# Nanobody substitutions against an Asgard PRC-barrel protein

The target is a PRC-barrel domain-containing protein from the Asgard group.

Target sequence: MSSNITPEMIIDKIVVDINDEKVGIISDVIEEKYKKISMHFIEVALDKKMPWGFKDKVKIRTTDSELLDNGHIKVKYTKKQLKIMATEQKVQKHPPHN

Starting nanobody, numbered sequentially along the chain: QVQLQESGGGLVMTGGSLRLSCAVSGRIPSSLLMAWFRQAPGKEREFVSGMRWNTGSSYSADSVKDRFTISRDKTKNTVYLQMNSLKPEDTAVYYCAASADWLITDLSNPDNYDYWGQGTQVTVSS

Co-folded model of the target and the binder:
Amino acid sequence: MSSNITPEMIIDKIVVDINDEKVGIISDVIEEKYKKISMHFIEVALDKKMPWGFKDKVKIRTTDSELLDNGHIKVKYTKKQLKIMATEQKVQKHPPHN
Amino acid sequence: QVQLQESGGGLVMTGGSLRLSCAVSGRIPSSLLMAWFRQAPGKEREFVSGMRWNTGSSYSADSVKDRFTISRDKTKNTVYLQMNSLKPEDTAVYYCAASADWLITDLSNPDNYDYWGQGTQVTVSS
């Protein structure tokens, strides 16, 4: 009773933005459980603008993405939005005092 | 963002056939998961059959897999459930459900589906 897509099947697959432009690859799959509901996220390692730069990573909920017939993953954000999201998610990992 | 509308329910004799339709509207992701559930009076909602919108890959509960076939027509944005060799035990309200979370692993859990139709009654008489 399973036609599941496993994380191993999608690691390193190409990610395209809302304009169908390549923005990076899948670097991880994350599951978070809340009571009986599982939520899934993809982590995208964004292509570097400069060869010496670090790859930014951005966590995107699977519901904000889709697996295309050609095996690419399309996200509903522009390249610019993805960069902003990656920056914002770094701040959340080092939050100010609450 | 996805709306679902079932149709095609009714009264049918034991051994008969019926085809349910689920009209899908709104923004439909390629990797949308679609499923049929059913609920008989006094029972829990039960998984019947499901499929991936983009590939057409399908799977059905053991109790119905010899008799029911899920399919879709992308040009009509419609998912179907062909039900053959109907039995009184198949009497239920049938619901179309969908999820945009293409990484769901427990396809039989109704809590994993975000979008639901209103249901259509199927009654199988002796």

Every structure and effect described here comes from computational prediction, not from measurement.

## p.Asn54Ile

Asn54 in the binder's CDR2 hydrogen-bonds to the backbone of target Leu67. What happens when isoleucine replaces it?

The substitution is predicted to stabilize the complex, and this candidate becomes the parent sequence. Ile54 packs against target Leu67, Leu68 and Asp69, and this broader contact probably outweighs the lost bond.

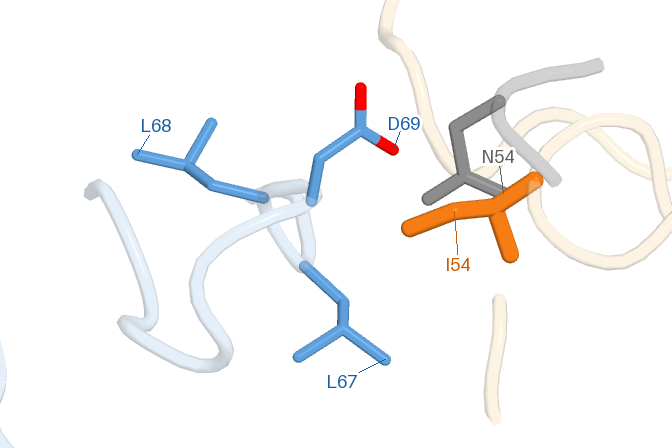
The p.Asn54Ile substitution (old side chain gray, new orange) beside target Leu67, Leu68 and Asp69 (blue). Dashes in these pictures mark polar contacts in a single prediction; the discussion ignores those that don't recur across predictions.

## p.Ser57Trp

Ser57 in CDR2 only grazes target Ser3. How does tryptophan compare?

Computed binding is essentially unchanged, so the parent sequence stays. Trp57 lies against target Ser2, Ser3 and Asn4, and binder Leu103 reaches target Val29, yet the added contacts bring no clear benefit.

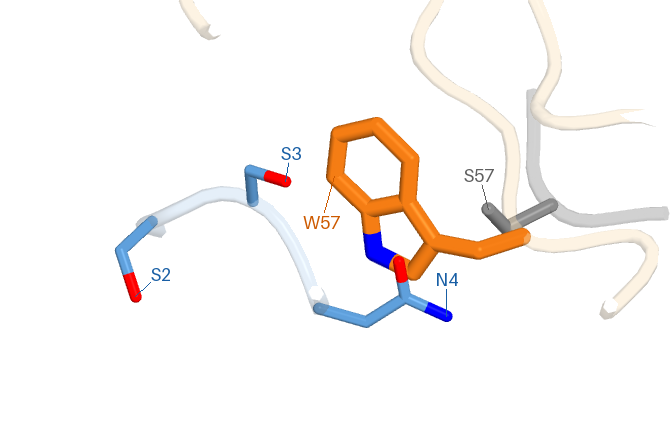
The p.Ser57Trp substitution with target Ser2, Ser3 and Asn4.

## p.Pro29Tyr and p.Thr105Gln

Pro29 in CDR1 rests on target Glu66, and Thr105 in CDR3 on target Asn4. What follows from changing both?

Computed binding goes up, and both substitutions enter the parent sequence. Tyr29 and Gln105 hydrogen-bond to the target backbone at Thr63 and Ile5, respectively. Binder Asp101 also gains a bond to the target's His40 backbone, and Leu103 meets target Val29. Longer polar side chains may help by reaching backbone groups, though neither earns the credit alone.

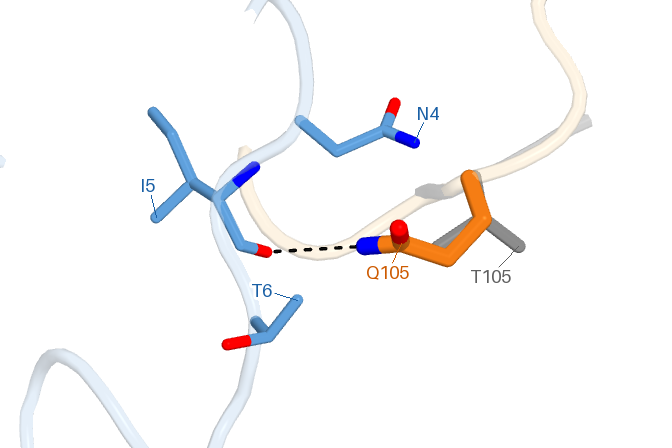
The p.Thr105Gln substitution with target Asn4, Ile5 and Thr6.

## p.Arg52Pro and p.Asn112Ser

Arg52 in CDR2 packs against target Ile5, while Asn112 in CDR3 skims target Lys36 and Ser38. How do proline and serine fare?

The pair is predicted to destabilize the complex and is dropped. Pro52 still touches Ile5 and Ser112 brushes target Ile37, but binder Asp101 loses its bond to the target's His40 backbone. Proline may strain CDR2, although the two effects cannot be separated.

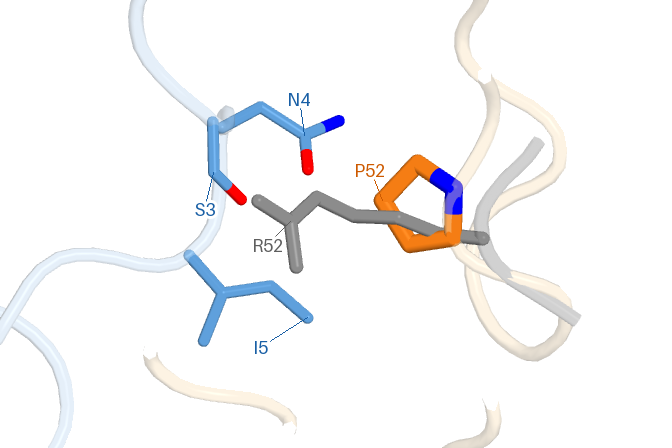
The p.Arg52Pro substitution with target Ser3, Asn4 and Ile5.

## p.Ala100Ile and p.Asp101Leu

In CDR3, Ala100 touches target Thr63, and Asp101 hydrogen-bonds to target His40 and Thr62. What if both become larger and hydrophobic?

Computed binding goes down sharply, and the parent sequence is retained. The candidate cannot be placed reliably on the target, so its contacts are unknown. Leucine's inability to make aspartate's side-chain hydrogen bonds is a plausible cause, but Ile100 may contribute.

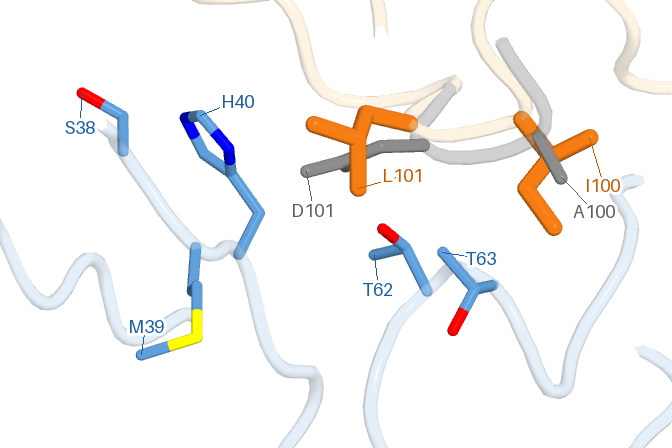
The p.Ala100Ile and p.Asp101Leu substitutions with target Ser38, Met39, His40, Thr62 and Thr63.

## p.Ile54Val and p.Gln105Thr

Binder Ile54 spans target Leu67 to Asp69, and Gln105 bonds to the backbone of target Ile5. What do shorter side chains do here?

They are predicted to destabilize the complex greatly and are not kept. Val54 holds only Asp69, and Thr105 returns to target Asn4. Binder Asp101 loses the target's His40 backbone, Leu103 leaves target Val29, and binder Arg27 nears the like-charged target Lys76. Lost reach at either position could be responsible.

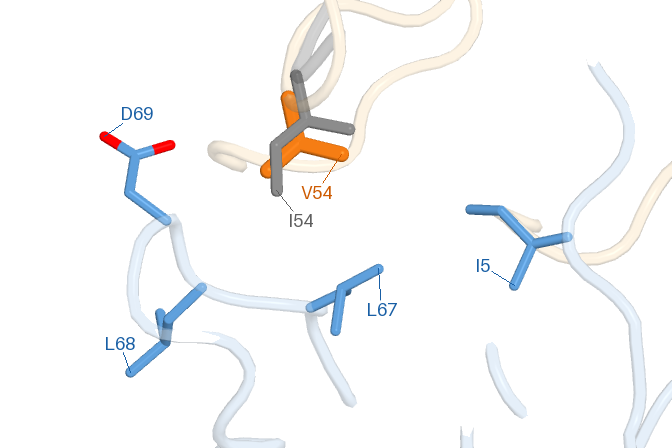
The p.Ile54Val substitution with target Ile5, Leu67, Leu68 and Asp69.

## p.Ile54Ser

With Gln105 left in place, what happens when serine replaces the binder isoleucine covering target Leu67, Leu68 and Asp69?

Computed binding goes down steeply, so Ile54 stays. Ser54 makes only glancing contact with Asp69. Taken with asparagine and valine, this suggests that the site favors a nonpolar side chain long enough to cover both leucines.

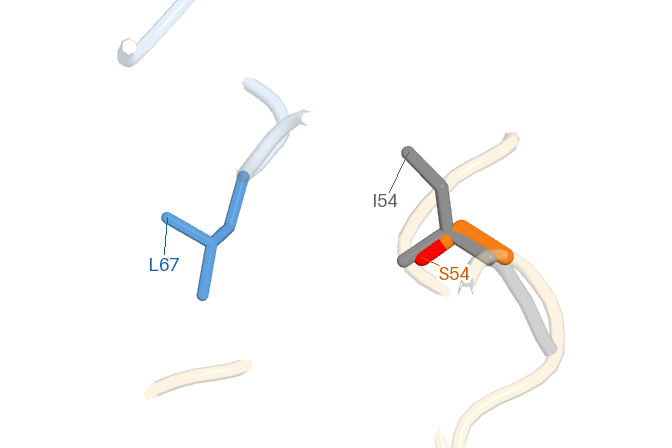
The p.Ile54Ser substitution near target Leu67, with the old binder overlaid on the new pose.

## p.Asp101Asn

Binder Asp101 hydrogen-bonds to target Thr62 and to both the side chain and backbone of His40. How does its neutral counterpart compare?

Asparagine is predicted to destabilize the complex and is set aside. It keeps the side-chain bonds, but its backbone partner shifts from His40 to target Ser38. That shift or the missing charge may account for the cost in this parent sequence.

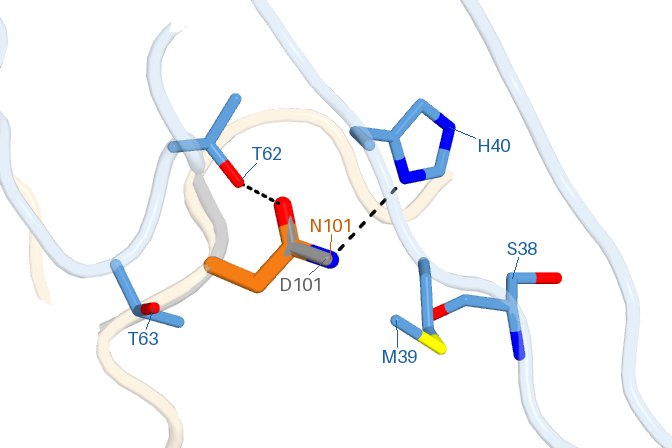
The p.Asp101Asn substitution with target Ser38, Met39, His40, Thr62 and Thr63.

## p.Ser57Trp alongside Tyr29 and Gln105

In the current parent sequence, Ser57 hydrogen-bonds to the backbone of target Ser3. What does tryptophan do in this setting?

Computed binding goes up, and Trp57 is carried forward. Its ring again covers target Ser2 to Asn4. Binder Thr55 now bonds to the Ser3 backbone and packs against target Ile5, while binder Ile104 meets target His40 and Trp102 leaves target Ile42. These neighboring adjustments may explain why a previously neutral substitution now helps.

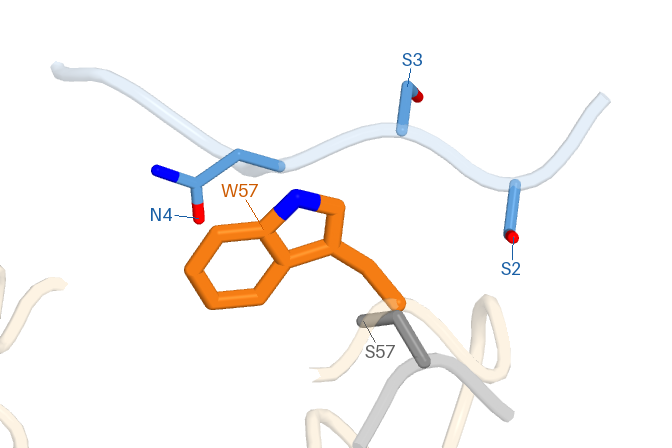
The p.Ser57Trp substitution with target Ser2, Ser3 and Asn4.

## p.Asp101Asn alongside Trp57

Binder Asp101 still bonds to target His40 and Thr62. What is the effect of asparagine now?

Computed binding holds about level, and the parent sequence keeps aspartate. Asn101 again switches to the target's Ser38 backbone, and binder Ile104 loses His40. The contacts do not explain the milder result, but the charge appears not to be essential.

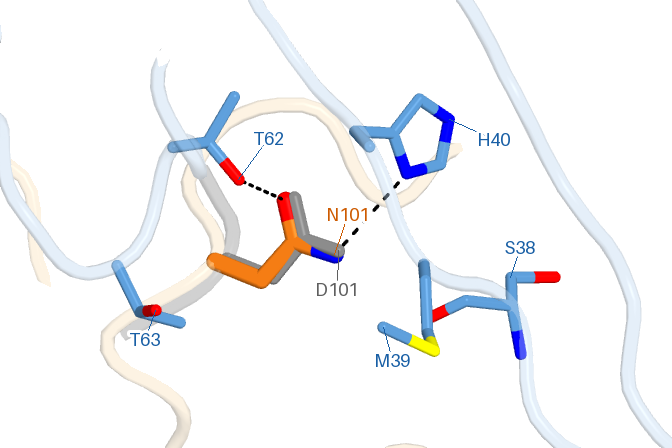
The p.Asp101Asn substitution with target Ser38, Met39, His40, Thr62 and Thr63.

## p.Ser31Tyr and p.Asp111Glu

Ser31 in CDR1 sits against target Leu67 and bonds to its backbone, while Asp111 in CDR3 grazes target Lys36 and Ile37. What comes of enlarging both?

A large destabilization of the complex is predicted, and neither is adopted. Tyr31 packs against target Glu66 and Leu67 without the hydrogen bond, and Glu111 against Lys36. Binder Ser30 loses backbone-mediated bonds to Glu66 and Leu67, and Ile54 loses Leu67. The ring may push CDR1 off this target strand.

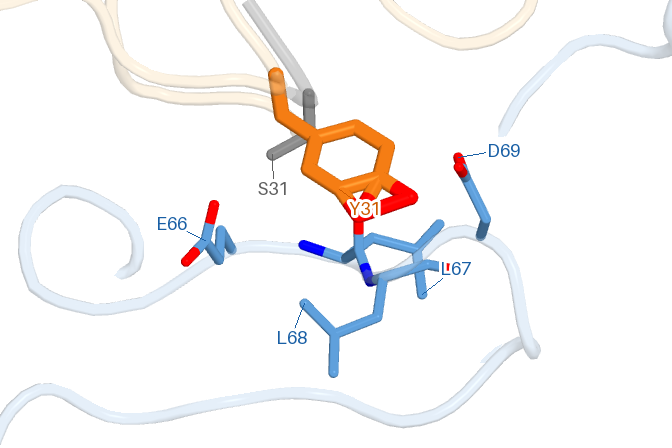
The p.Ser31Tyr substitution with target Glu66, Leu67, Leu68 and Asp69.

## p.Asp101Tyr and p.Asn112Arg

Binder Asp101 bonds to target His40 and Thr62, whereas Asn112 hardly reaches target Ser38. How does the candidate fare with tyrosine and arginine?

Computed binding goes far down, leaving the parent sequence as it is. No trustworthy bound arrangement emerges. Tyrosine may be too bulky for the polar site at His40, though arginine's part is unresolved.

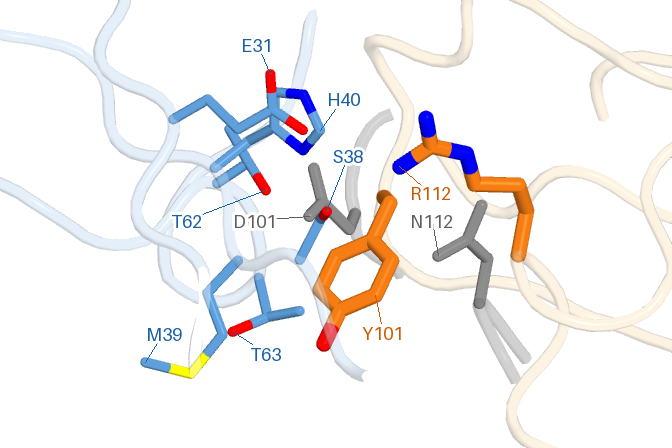
The p.Asp101Tyr and p.Asn112Arg substitutions with target Glu31, Ser38, Met39, His40, Thr62 and Thr63.

## p.Ser31Asn and p.Thr55Phe

Binder Ser31 bonds to the target backbone at Leu67, and Thr55 does so at Ser3 while touching Ile5. What happens with asparagine and phenylalanine?

The candidate is predicted to destabilize the complex severely and goes no further. Asn31 merely packs against target Glu66, which loses its bond to the backbone of binder Ser30. Phe55 contacts target Ile5 and Leu67, and binder Arg52 takes over the Ser3 bond. Despite extra packing by binder Trp102 and Leu103, the disturbed CDR1 bonds may dominate.

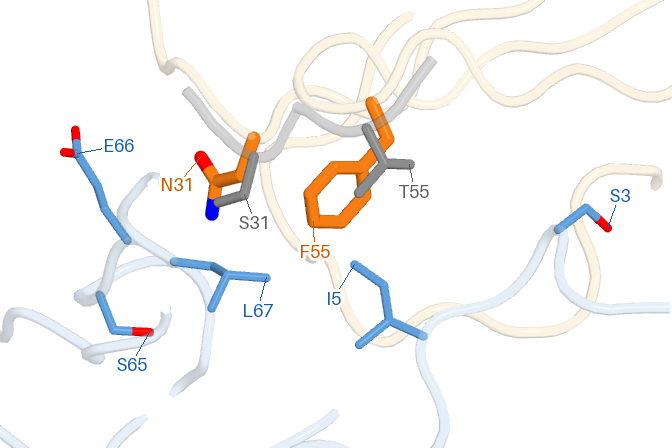
The p.Ser31Asn and p.Thr55Phe substitutions with target Ser3, Ile5, Ser65, Glu66 and Leu67.

## p.Tyr29Ile and p.Ala100Leu

Binder Tyr29 now only brushes target Thr63 and Glu66, and Ala100 rests on Thr63. What do branched hydrophobic residues do here?

Together they are predicted to stabilize the complex, and both join the parent sequence. Ile29 packs against Glu66 and Leu100 against Thr63. Binder Arg27 and Trp102 gain bonds to the target backbone at Thr63 and Ser65. Closer packing from either substitution probably offsets the losses, which include the bonds from binder Ser30 to target Leu67 and from Asp101 to target Thr62.

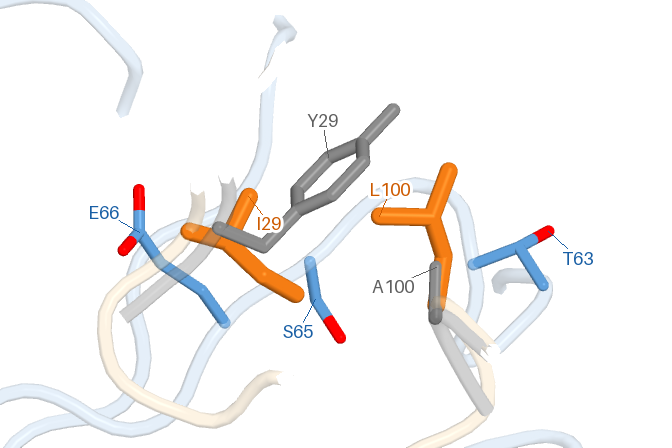
The p.Tyr29Ile and p.Ala100Leu substitutions with target Thr63, Ser65 and Glu66.

## p.Ser31Lys

Binder Ser31 still bonds to the backbone of target Leu67, next to the acidic Glu66. What does lysine alone do?

Computed binding goes down heavily, so serine remains. Lys31 bonds instead to the target backbone at Thr63 and Ser65. Binder Ile29 and the Ser30 backbone both lose Glu66, and Arg27 loses Thr63. This isolated substitution suggests that serine's compact fit helps seat the whole loop.

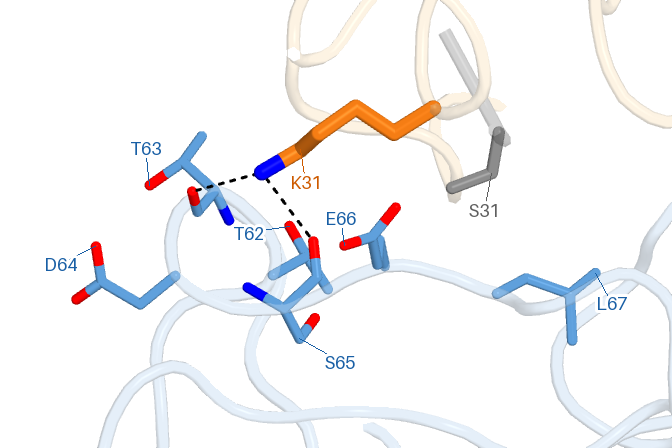
The p.Ser31Lys substitution with target residues Thr62 through Leu67.

## p.Ser31Val and p.Asp111Ser

Binder Ser31 offers its hydroxyl to target Leu67, and Asp111 now packs against target Lys36. How do valine and serine compare?

The pair is predicted to destabilize the complex substantially and is discarded. Ser111 still touches Lys36. Val31 packs against target Glu66 but has no hydroxyl for Leu67, and binder Ile29 and the Ser30 backbone again lose Glu66. Modest size alone seems insufficient at position 31, though the lost charge at 111 may also matter.

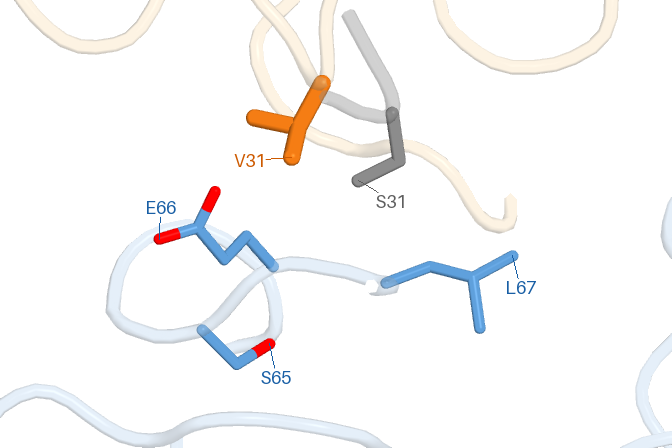
The p.Ser31Val substitution with target Ser65, Glu66 and Leu67.

## What the predictions favor

The best candidate carries Ile29, Ile54, Trp57, Leu100 and Gln105. Its interface is confidently modelled, and its computed binding is far above that of the starting nanobody.

Final sequence: QVQLQESGGGLVMTGGSLRLSCAVSGRIISSLLMAWFRQAPGKEREFVSGMRWITGWSYSADSVKDRFTISRDKTKNTVYLQMNSLKPEDTAVYYCAASLDWLIQDLSNPDNYDYWGQGTQVTVSS

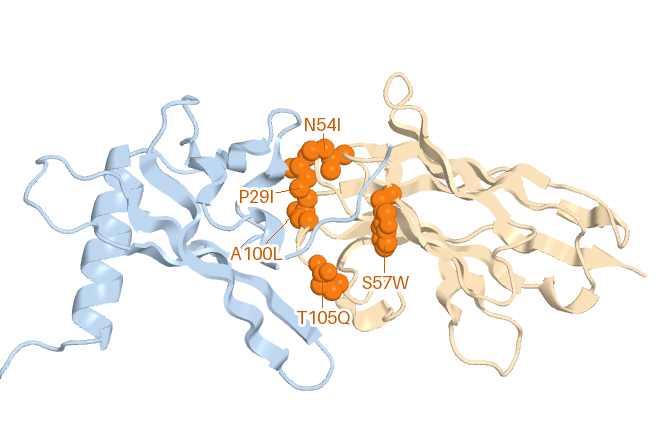
The final complex, with the target pale blue, the binder pale orange and side chains that differ from the start as orange spheres.

Binder Trp102 and Leu103, never substituted, form the modelled hydrophobic core, together covering target Ile5, Ile10, Val29, Leu67 and Ile73. Beside them, the predictions favor a compact polar residue at binder position 101 to engage target His40, with aspartate matching or beating asparagine.

Along the target's Ser65 to Leu68 strand, they favor serine at binder position 31, bonded to Leu67, and isoleucine at 54, covering both leucines. Near the target's N-terminus, they favor binder Trp57, whose benefit depends on its setting, and Gln105, which reaches the Ile5 backbone. Binder Ile29 and Leu100 add nonpolar packing on target Glu66 and Thr63, although these two and Gln105 gained only in paired substitutions.

The predictions argue most directly against replacing binder Ser31 or shortening Ile54. Leucine or tyrosine at 101 and proline at 52 are also best avoided, though each was tried only with a second substitution. Added packing appears to pay when the hydrogen bonds to the target backbone at His40, and from CDR1 to Glu66 and Leu67, stay largely in place.